The starting design is a 64-residue minibinder with three helices, set against the transcription elongation factor GreA. Its structures and all the binding outcomes below come from computation, with nothing measured.

Target sequence: MSDRIYLTRDGYNRLKEELHLLMTETRKEVLEKIAEARSHGDLSENAEYDAAREEQSQLEAKIGEIENKLASATILDPKQIKTDRVYILTSVKLRNLDAEDEIIEYTLVSSEEADSDLGKISVRSPVGRSLIGKSVGDKVTISVPKGELHYEILDIFVK

Starting design: GEEEYYTDEQIREMLREYLRKRNRDNGEPEPTEAELQIMFASYASVYEGPSSPDAFEEYLELVR

The predicted pose of the binder on its target:
């Protein structure tokens, strides 16, 4: 049982919508694949049928996973967050001290809501862990496979 | 037997006392329950699994 899942209201709603889609449209598609596989010849049908049943098993596992997350989730309200330090659901503006005036912005989230394309990094990532607890003006050094990155925190805010 | 791990309630109470001290040292009002919830969520999101004393001390150093 998972007892440490933290989501925003929007994140919770996105999982609910994903669950609904999986339980309705996706499940129907998988059942149709199983039925089609049964309509083929014995040897070919066995291979296609086995693949369709595996897809069904993976689908039902994903549904169960999402159901558990929704049942265990605690909803956090970002409006209640102080911005004196970096916490989950805060956004940070960083200056790259190794590159002329490069400015990067990250939002710290749970691993469930991480999305690198949107700048949402997990608090468990190397960058996220190095930022938690820091204040404006703090300098952080982050070890990455290519070496070390040096940043200065310019601002902490809530979007 | 003796437990090597803290419960979530124990962690929440230790975080509450830490925030009370930090706020007092900074001349700030008592921590709110919302502040406590966010600090606990930050801890719980960084550290999966049982809460060892070592993990909690590491977290306190991060947020010091």
């Amino acid at each position: 049982m998972s007892d440490r899942i933290y989501l925003t209201r929007d994140g919770y709603n996105r999982l609910k919508e994903e669950l609904h889609l999986l339980m309705t449209e996706t499940r129907k598609e998988v059942l149709e694949k199983i039925a089609e596989a049964r309509s083929h010849g014995d040897l070919s049908e066995n291979a296609e049928y086995d693949a369709a049943r595996e897809e069904q098993s993976q689908l039902e596992a994903k549904i169960g996973e999402i159901e558990n997350k929704l049942a265990s989730a605690t909803i956090l309200d970002p409006k209640q967050i102080k911005t004196d330090r970096v916490y989950i659901l805060t956004s940070v503006k960083l200056r790259n001290l190794d590159a002329e005036d490069e400015i990067i912005e990250y939002t710290l989230v749970s691993s469930e809501e991480a999305d690198s394309d949107l700048g949402k990094i997990s608090v468990r990532s190397p960058v996220g862990r190095s930022l938690i607890g820091k204040s404006v003006g703090d300098k952080v050094t982050i070890s990455v496979p290519k070496g070390e990155l040096h940043y200065e925190i310019l601002d902490i805010f809530v979007k | 037997g003796e437990e090597e791990y803290y419960t979530d309630e124990q962690i929440r109470e230790m975080l509450r006392e830490y925030l009370r001290k930090r706020n007092r040292d900074n001349g700030e009002p008592e921590p709110t329950e919302a502040e406590l919830q966010i600090m606990f969520a930050s801890y719980a999101s960084v550290y999966e699994g049982p809460s060892s004393p070592d993990a909690f001390e590491e977290y306190l150093e991060l947020v010091r």

Helix 2 supplies most of the packing: the binder's Ile38, Ala41, Ser42 and Val46 lie across GreA's Tyr6, Leu76, Ile81, Ile88 and Val123. Around them, the binder's Asp8, Glu35, Glu48 and Glu58 form salt bridges with GreA's Arg4, Lys82, Arg124 and Arg129, respectively. This design is the first running best.

## Step 1: E58Q

E58Q, in helix 3, leaves predicted binding about the same. The neutral amide gives up the salt bridge to GreA's Arg129 and finds no stable replacement, suggesting that this ion pair contributes little. The running best stands.

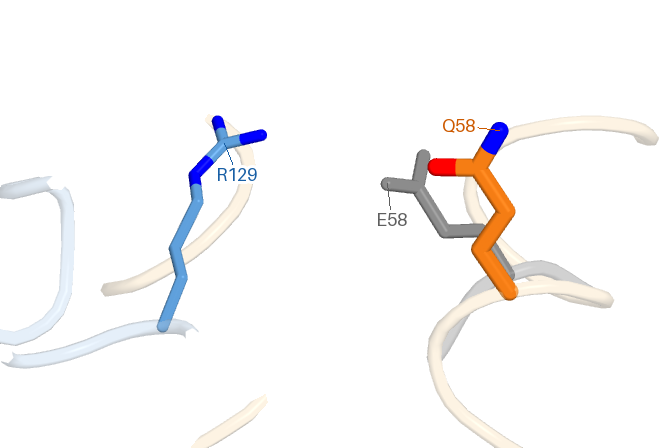
E58Q beside GreA's Arg129, with the old side chain in gray, the new one in orange and target residues in blue. Throughout, dashed lines are the polar contacts of just the one model drawn; some don't hold up in repeat predictions, and the text doesn't count them.

## Step 2: E28N and E58F

Combining the loop mutation E28N with E58F also makes little predicted difference. Salt bridges to GreA's Lys82 and Arg129 disappear, and the pose shifts so that the binder's Glu9 replaces Asp8 as the partner of GreA's Arg4. Exposed ion pairs compete with water, which may make these expendable. Neither mutation is kept.

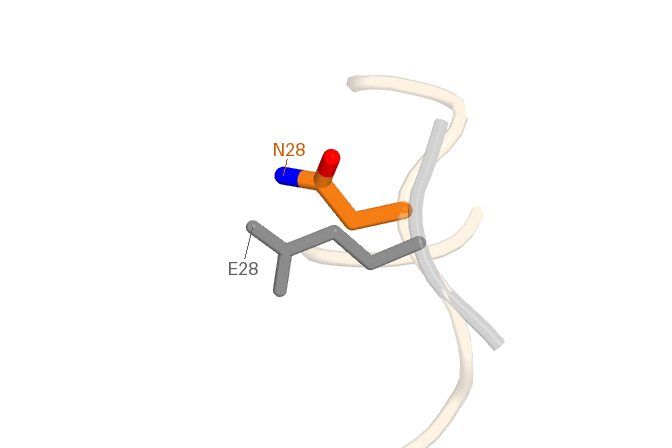
E28N, with the old binder laid onto the new pose and no target residue close enough to draw.

## Step 3: Y43D and Y47H

Y43D in helix 2 and Y47H in the following loop are predicted to impair binding. Previously, Tyr43 grazes GreA's Arg4 and the backbone of Tyr47 hydrogen-bonds to it. The variant has no reliable pose, so I can only suspect that one or both tyrosines support the local structure. Both stay.

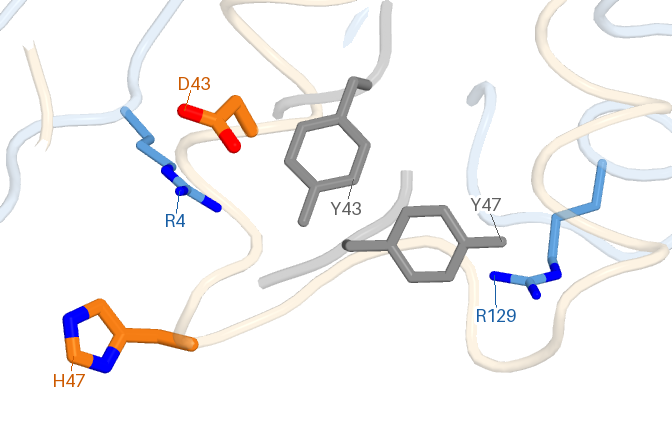
Y43D and Y47H near GreA's Arg4 and Arg129, with the variant laid onto the earlier pose.

## Step 4: D8V and A41S

D8V in helix 1, together with A41S in helix 2, is predicted to impair binding. Valine cannot reproduce the salt bridge to GreA's Arg4, and serine adds polarity where alanine rests on GreA's Tyr6 and Leu76. Either could matter, but the variant's placement is too uncertain to tell. The pair is dropped.

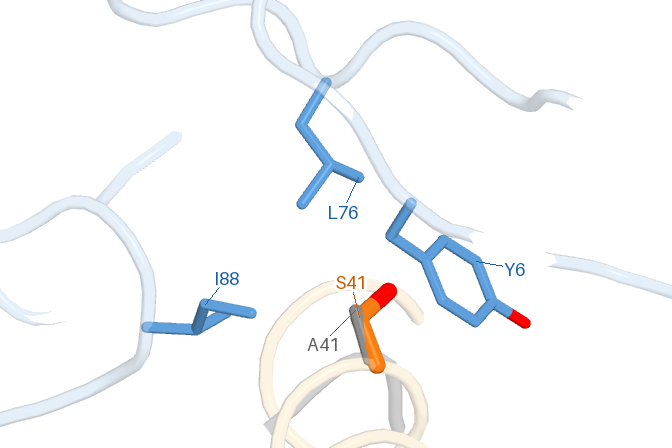
A41S with GreA's Tyr6, Leu76 and Ile88.

## Step 5: D8E and S42T

D8E in helix 1 and S42T in helix 2 are predicted to improve binding greatly. Glu8 preserves the salt bridge to GreA's Arg4. Thr42 retains serine's hydrogen bond to the backbone of GreA's Ile88, while its packing spreads from that residue to Tyr87 and Ile132. The added methyl group is an attractive explanation, though the mutations arrive together. This becomes the running best.

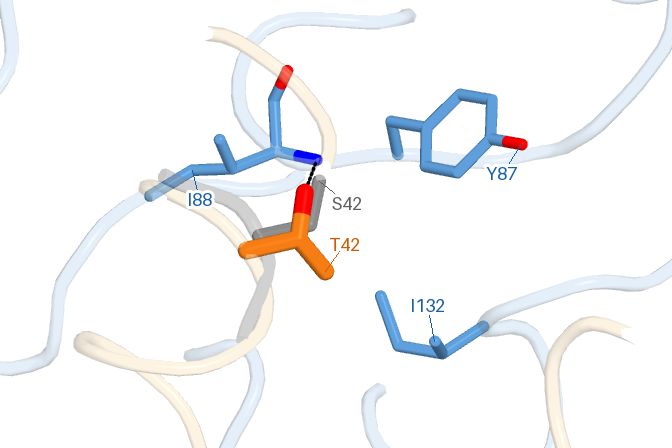
S42T with GreA's Tyr87, Ile88 and Ile132.

## Step 6: E35D

With E35D in helix 2, predicted binding hardly moves. The shorter acid trades packing on GreA's Ile81 for packing and a salt bridge with Lys82, while the binder's Ile38 and Thr42 lose some hydrophobic contact. Gains and losses may cancel, and Glu35 stays.

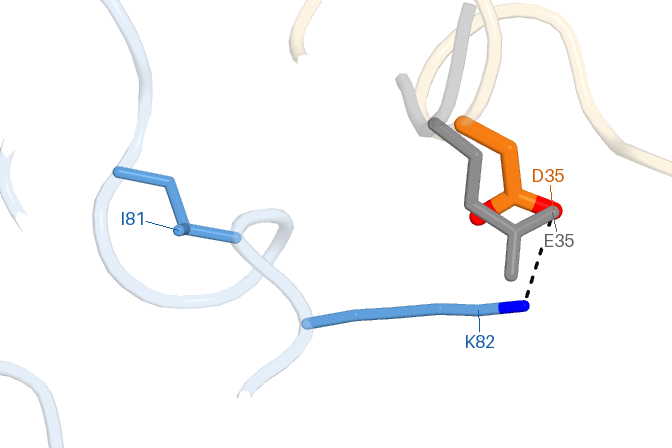
E35D with GreA's Ile81 and Lys82.

## Step 7: A34G and S45E

A34G and S45E, both in helix 2, are predicted to impair binding. Gly34 gains a backbone hydrogen bond to GreA's Gln80, but glycine tends to destabilize helices. Where Ser45 made a backbone hydrogen bond to GreA's Arg124, Glu45 presses against Tyr6, Ile88 and Ser110, close to the like charge of Glu112. That seems a poor home for a carboxylate, although the causes cannot be separated. Both are discarded.

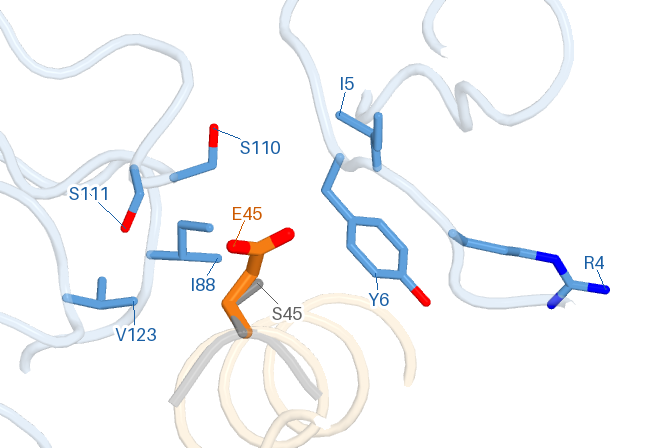
S45E among GreA residues including Tyr6, Ile88, Ser110 and Val123.

## Step 8: A41W and P50I

The prediction for A41W in helix 2 with the loop mutation P50I is impaired binding. Trp41 reaches beyond GreA's Tyr6 to Leu7, Leu76, Ile88 and Leu89, but the binder's Ile38 loses its contact with Leu76. Ile50 lacks proline's light touch on GreA's Met1. The indole may crowd the interface, or the loop may miss proline's rigidity. The running best is unchanged.

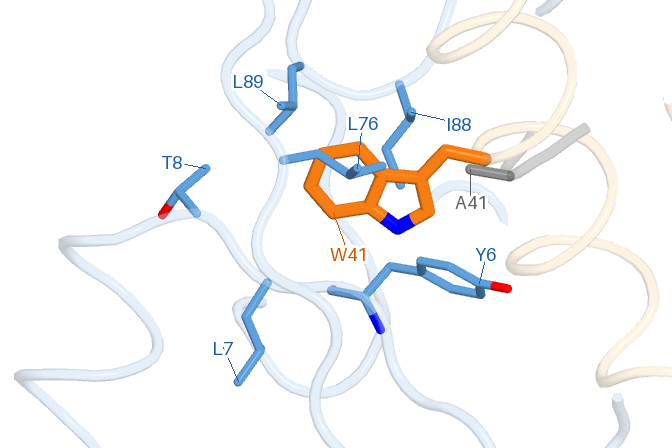
A41W among GreA residues including Tyr6, Leu7, Leu76, Ile88 and Leu89.

## Step 9: V46L and Y47F

V46L and Y47F, where helix 2 runs into the loop, are predicted to improve binding. Leu46 keeps valine's contact with GreA's Val123, extends to Ile132 and makes a backbone hydrogen bond to Arg124. Phe47, like the tyrosine, only brushes the target. Leucine's longer hydrophobic reach is the likelier cause, though it is not tested alone. Both enter the running best.

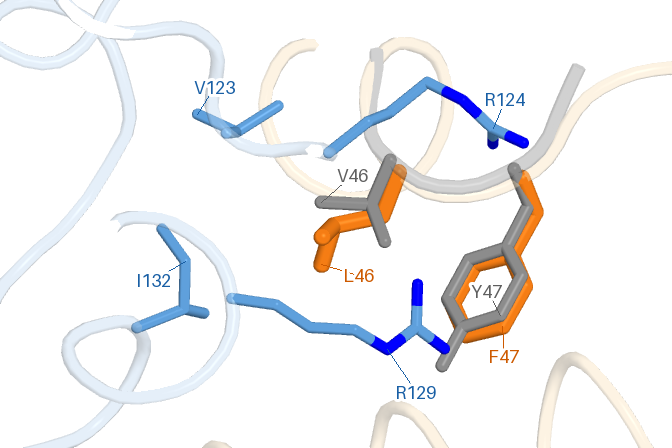
V46L and Y47F with GreA's Val123, Arg124, Arg129 and Ile132.

## Step 10: E3P

E3P, in the binder's N-terminal loop, has essentially no predicted effect on binding. Neither residue makes a lasting contact with GreA, and the mutation is not kept.

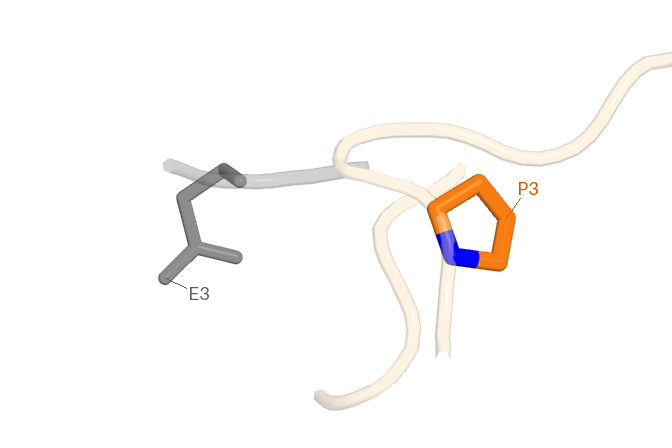
E3P, with the old binder laid onto the new pose and no target residue near enough to show.

## Step 11: L62T and V63F

L62T and V63F in helix 3 leave predicted binding roughly level. Thr62 rests on GreA's Ile132, which leucine only skims, and Phe63 extends valine's Tyr87 contact to Arg85, Ile132 and Gly133. Meanwhile, the binder's Thr42 loses packing on GreA's Tyr87 and Ile88, so contact may simply be redistributed. Neither is retained.

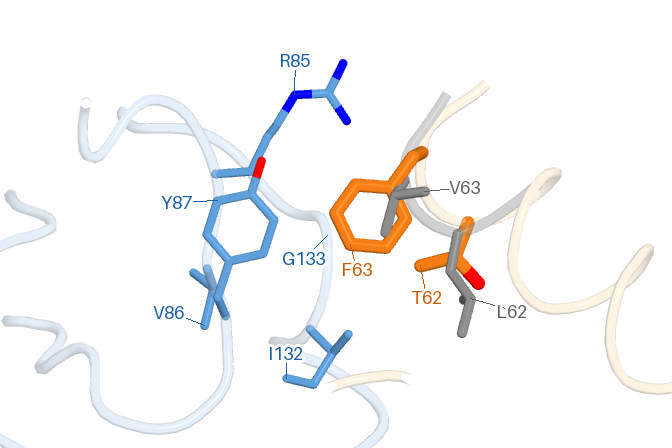
L62T and V63F near GreA's Arg85, Tyr87, Ile132 and Gly133.

## Step 12: E35F and T42S

E35F with T42S, both in helix 2, is predicted to impair binding severely. Phe35 lies against GreA's Lys82 and Tyr87 instead of Ile81, and the binder's Ile38 loses GreA's Pro78 and Tyr87. Ser42 still touches GreA's Ile88 but loses the hydrogen bond and the packing on Tyr87 and Ile132. With step 5, this points toward threonine at 42, although Phe35 may share the blame. The variant is dropped.

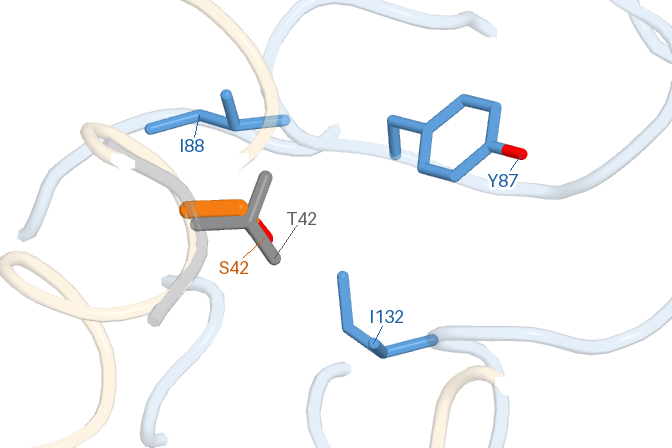
T42S with GreA's Tyr87, Ile88 and Ile132.

## Step 13: V63I

Predicted binding is much the same after V63I in helix 3. Packing on GreA's Tyr87 gives way to a backbone hydrogen bond with Arg85. As in step 11, extra bulk here brings no evident benefit, and valine stays.

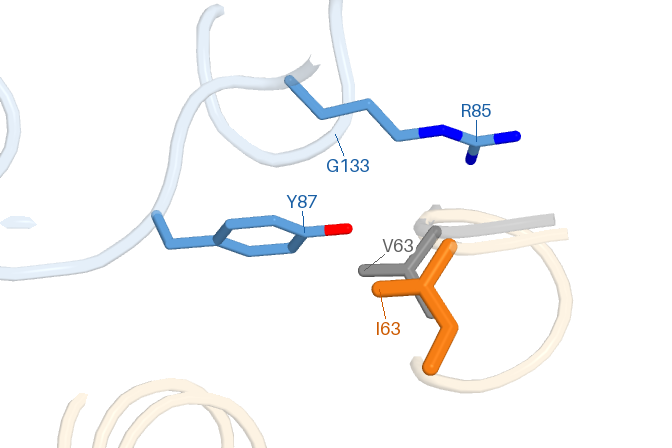
V63I with GreA's Arg85, Tyr87 and Gly133.

## Step 14: I11M and R22K

I11M and R22K in helix 1 are predicted to impair binding. Met11 loses isoleucine's faint contact with GreA's Met1, and Lys22, like the arginine, sits near the positive charge of GreA's Arg85. These small differences do not explain the result. Neither mutation is kept.

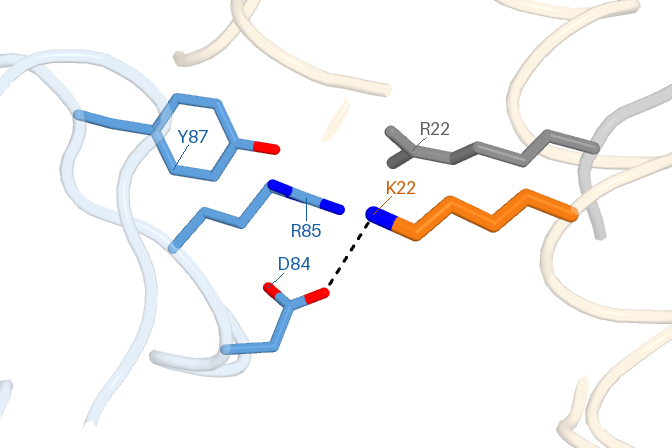
R22K with GreA's Asp84, Arg85 and Tyr87.

## Step 15: A41S and A44S

Putting A41S and A44S into helix 2 is predicted to impair binding. Ser41 still meets GreA's Tyr6, but Ser44 loses alanine's packing on Met1 and only grazes Tyr6. Hydroxyls against nonpolar surface may shed water without compensation, and serine favors a helix less than alanine does. Both alanines remain.

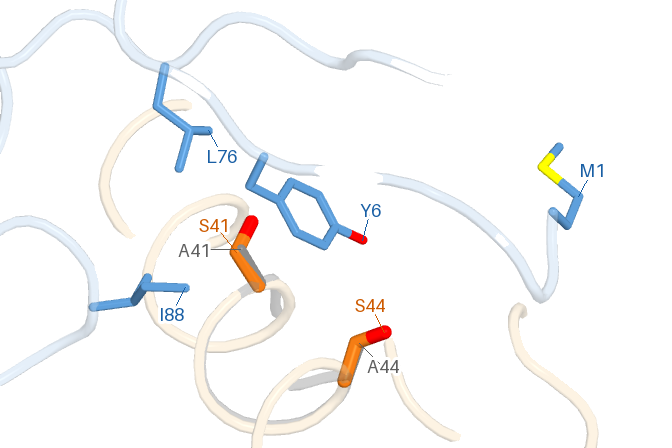
A41S and A44S with GreA's Met1, Tyr6, Leu76 and Ile88.

## Step 16: F40Y and S45A

F40Y and S45A in helix 2 produce no appreciable change in predicted binding. Tyr40 exchanges packing on GreA's Met1 for a glancing contact with Tyr6. Ala45 makes a backbone hydrogen bond to GreA's Arg124, which serine only skims in the running best, so the serine hydroxyl appears dispensable. The pair is not carried forward.

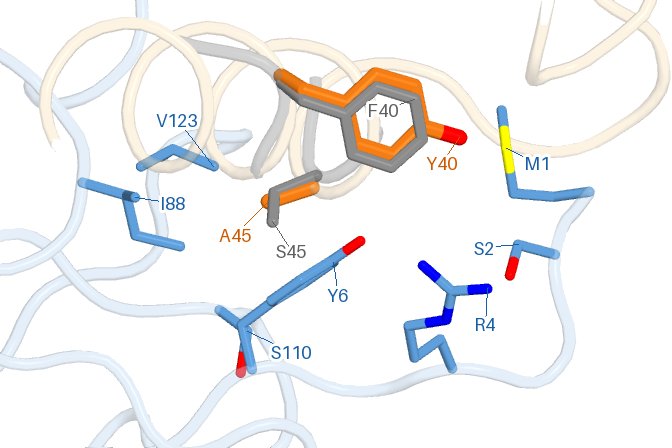
F40Y and S45A near GreA's Met1, Tyr6, Ile88, Ser110 and Val123.

## Step 17: Y43R

Y43R in helix 2 is predicted to impair binding sharply. Tyr43 packs on GreA's Met1, whereas the arginine variant yields no trustworthy pose. Here the mutation stands alone, and with step 3 it suggests that a charge of either sign substitutes poorly for the ring, at the interface or within the binder's own fold. Tyrosine stays.

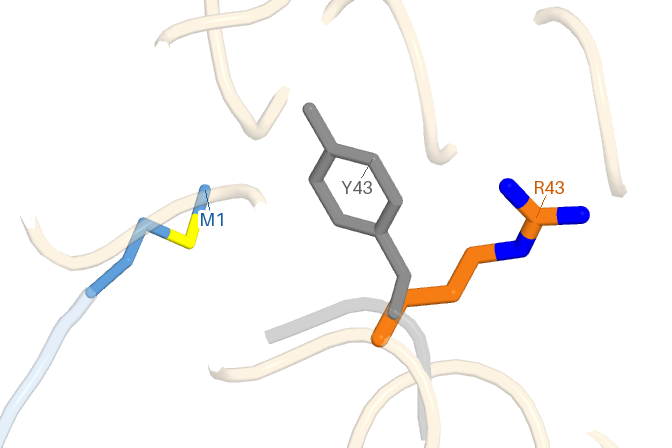
Y43R near GreA's Met1, with the variant laid onto the earlier pose.

## Step 18: L62M

L62M in helix 3 is predicted to improve binding. Methionine packs on GreA's Ile132, which leucine barely reaches, and the binder's Arg22 gains packing on GreA's Arg85. Thr62 also reached Ile132 in step 11 without a net gain, so the benefit may depend on how a long, flexible side chain fits there. This becomes the running best.

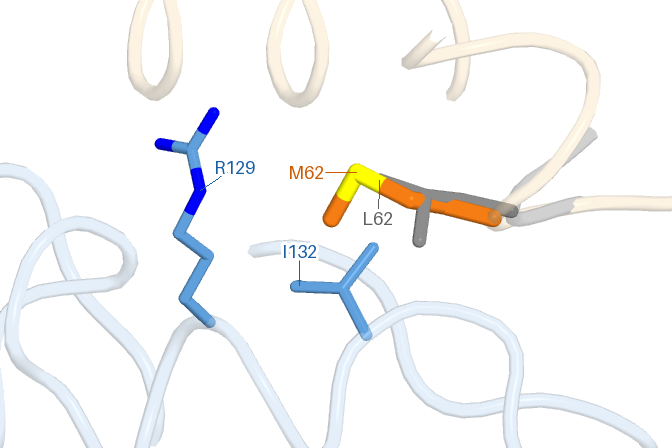
L62M with GreA's Arg129 and Ile132.

## Step 19: N26E and S45V

N26E in helix 1 and S45V in helix 2 leave predicted binding about where it is. Glu26, replacing an asparagine with no stable target contact, pairs with GreA's Arg85 but also approaches the negative Asp84. Val45 turns serine's light contacts into packing on GreA's Tyr6, Ile88, Ser110 and Val123. The added contact brings no clear advantage, and neither is kept.

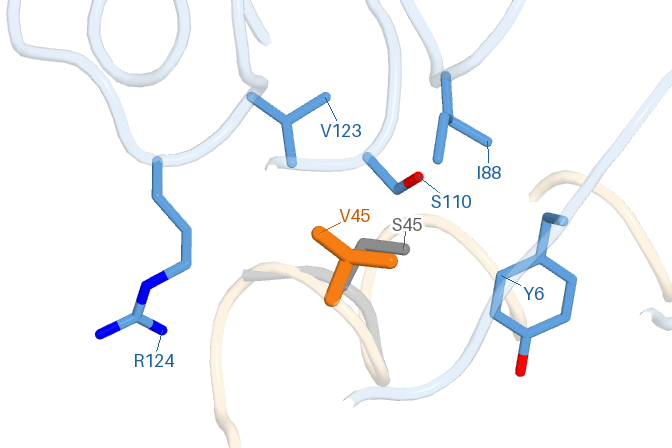
S45V with GreA's Tyr6, Ile88, Ser110, Val123 and Arg124.

## What GreA wants from a binder

The overall best is the step 18 design, carrying D8E, S42T, V46L, Y47F and L62M. Its interface is confidently modelled, and it is predicted to bind far better than the start.

Final design: GEEEYYTEEQIREMLREYLRKRNRDNGEPEPTEAELQIMFATYASLFEGPSSPDAFEEYLEMVR

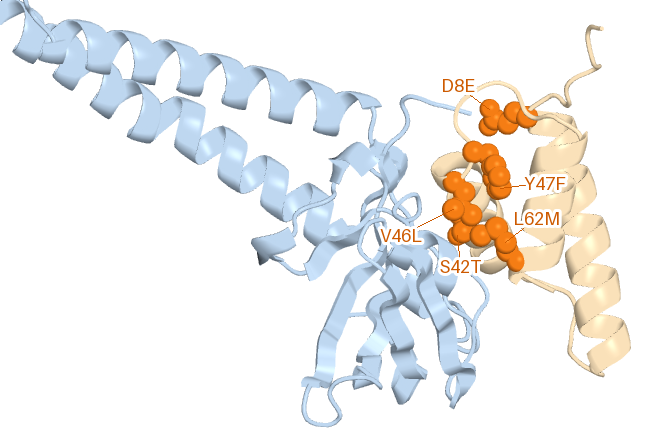
The final complex, with GreA in pale blue, the binder in pale orange and side chains that differ from the start as orange spheres.

The predictions favor close, moderately sized packing along helix 2. The binder's Ile38 covers GreA's Leu76, Pro78, Ile81 and Tyr87, and Thr42 combines a hydrogen bond to the backbone of GreA's Ile88 with nonpolar contact. The binder's Thr42, Leu46 and Met62 converge on GreA's Ile132, and every predicted improvement adds packing there, though only L62M is isolated.

Toward GreA's Met1 and Tyr6, they favor alanine at binder positions 41 and 44 and tyrosine at 43. Position 45 tolerates small, uncharged side chains. Glu8 maintains the ion pair with GreA's Arg4, while the salt bridges from binder positions 28 and 58 appear optional.

The clearest thing to avoid is a charge at binder position 43. On the weaker evidence of paired mutations, the predictions also disfavor serine or tryptophan at 41, serine at 42 or 44, glutamate at 45, glycine at 34 and phenylalanine at 35.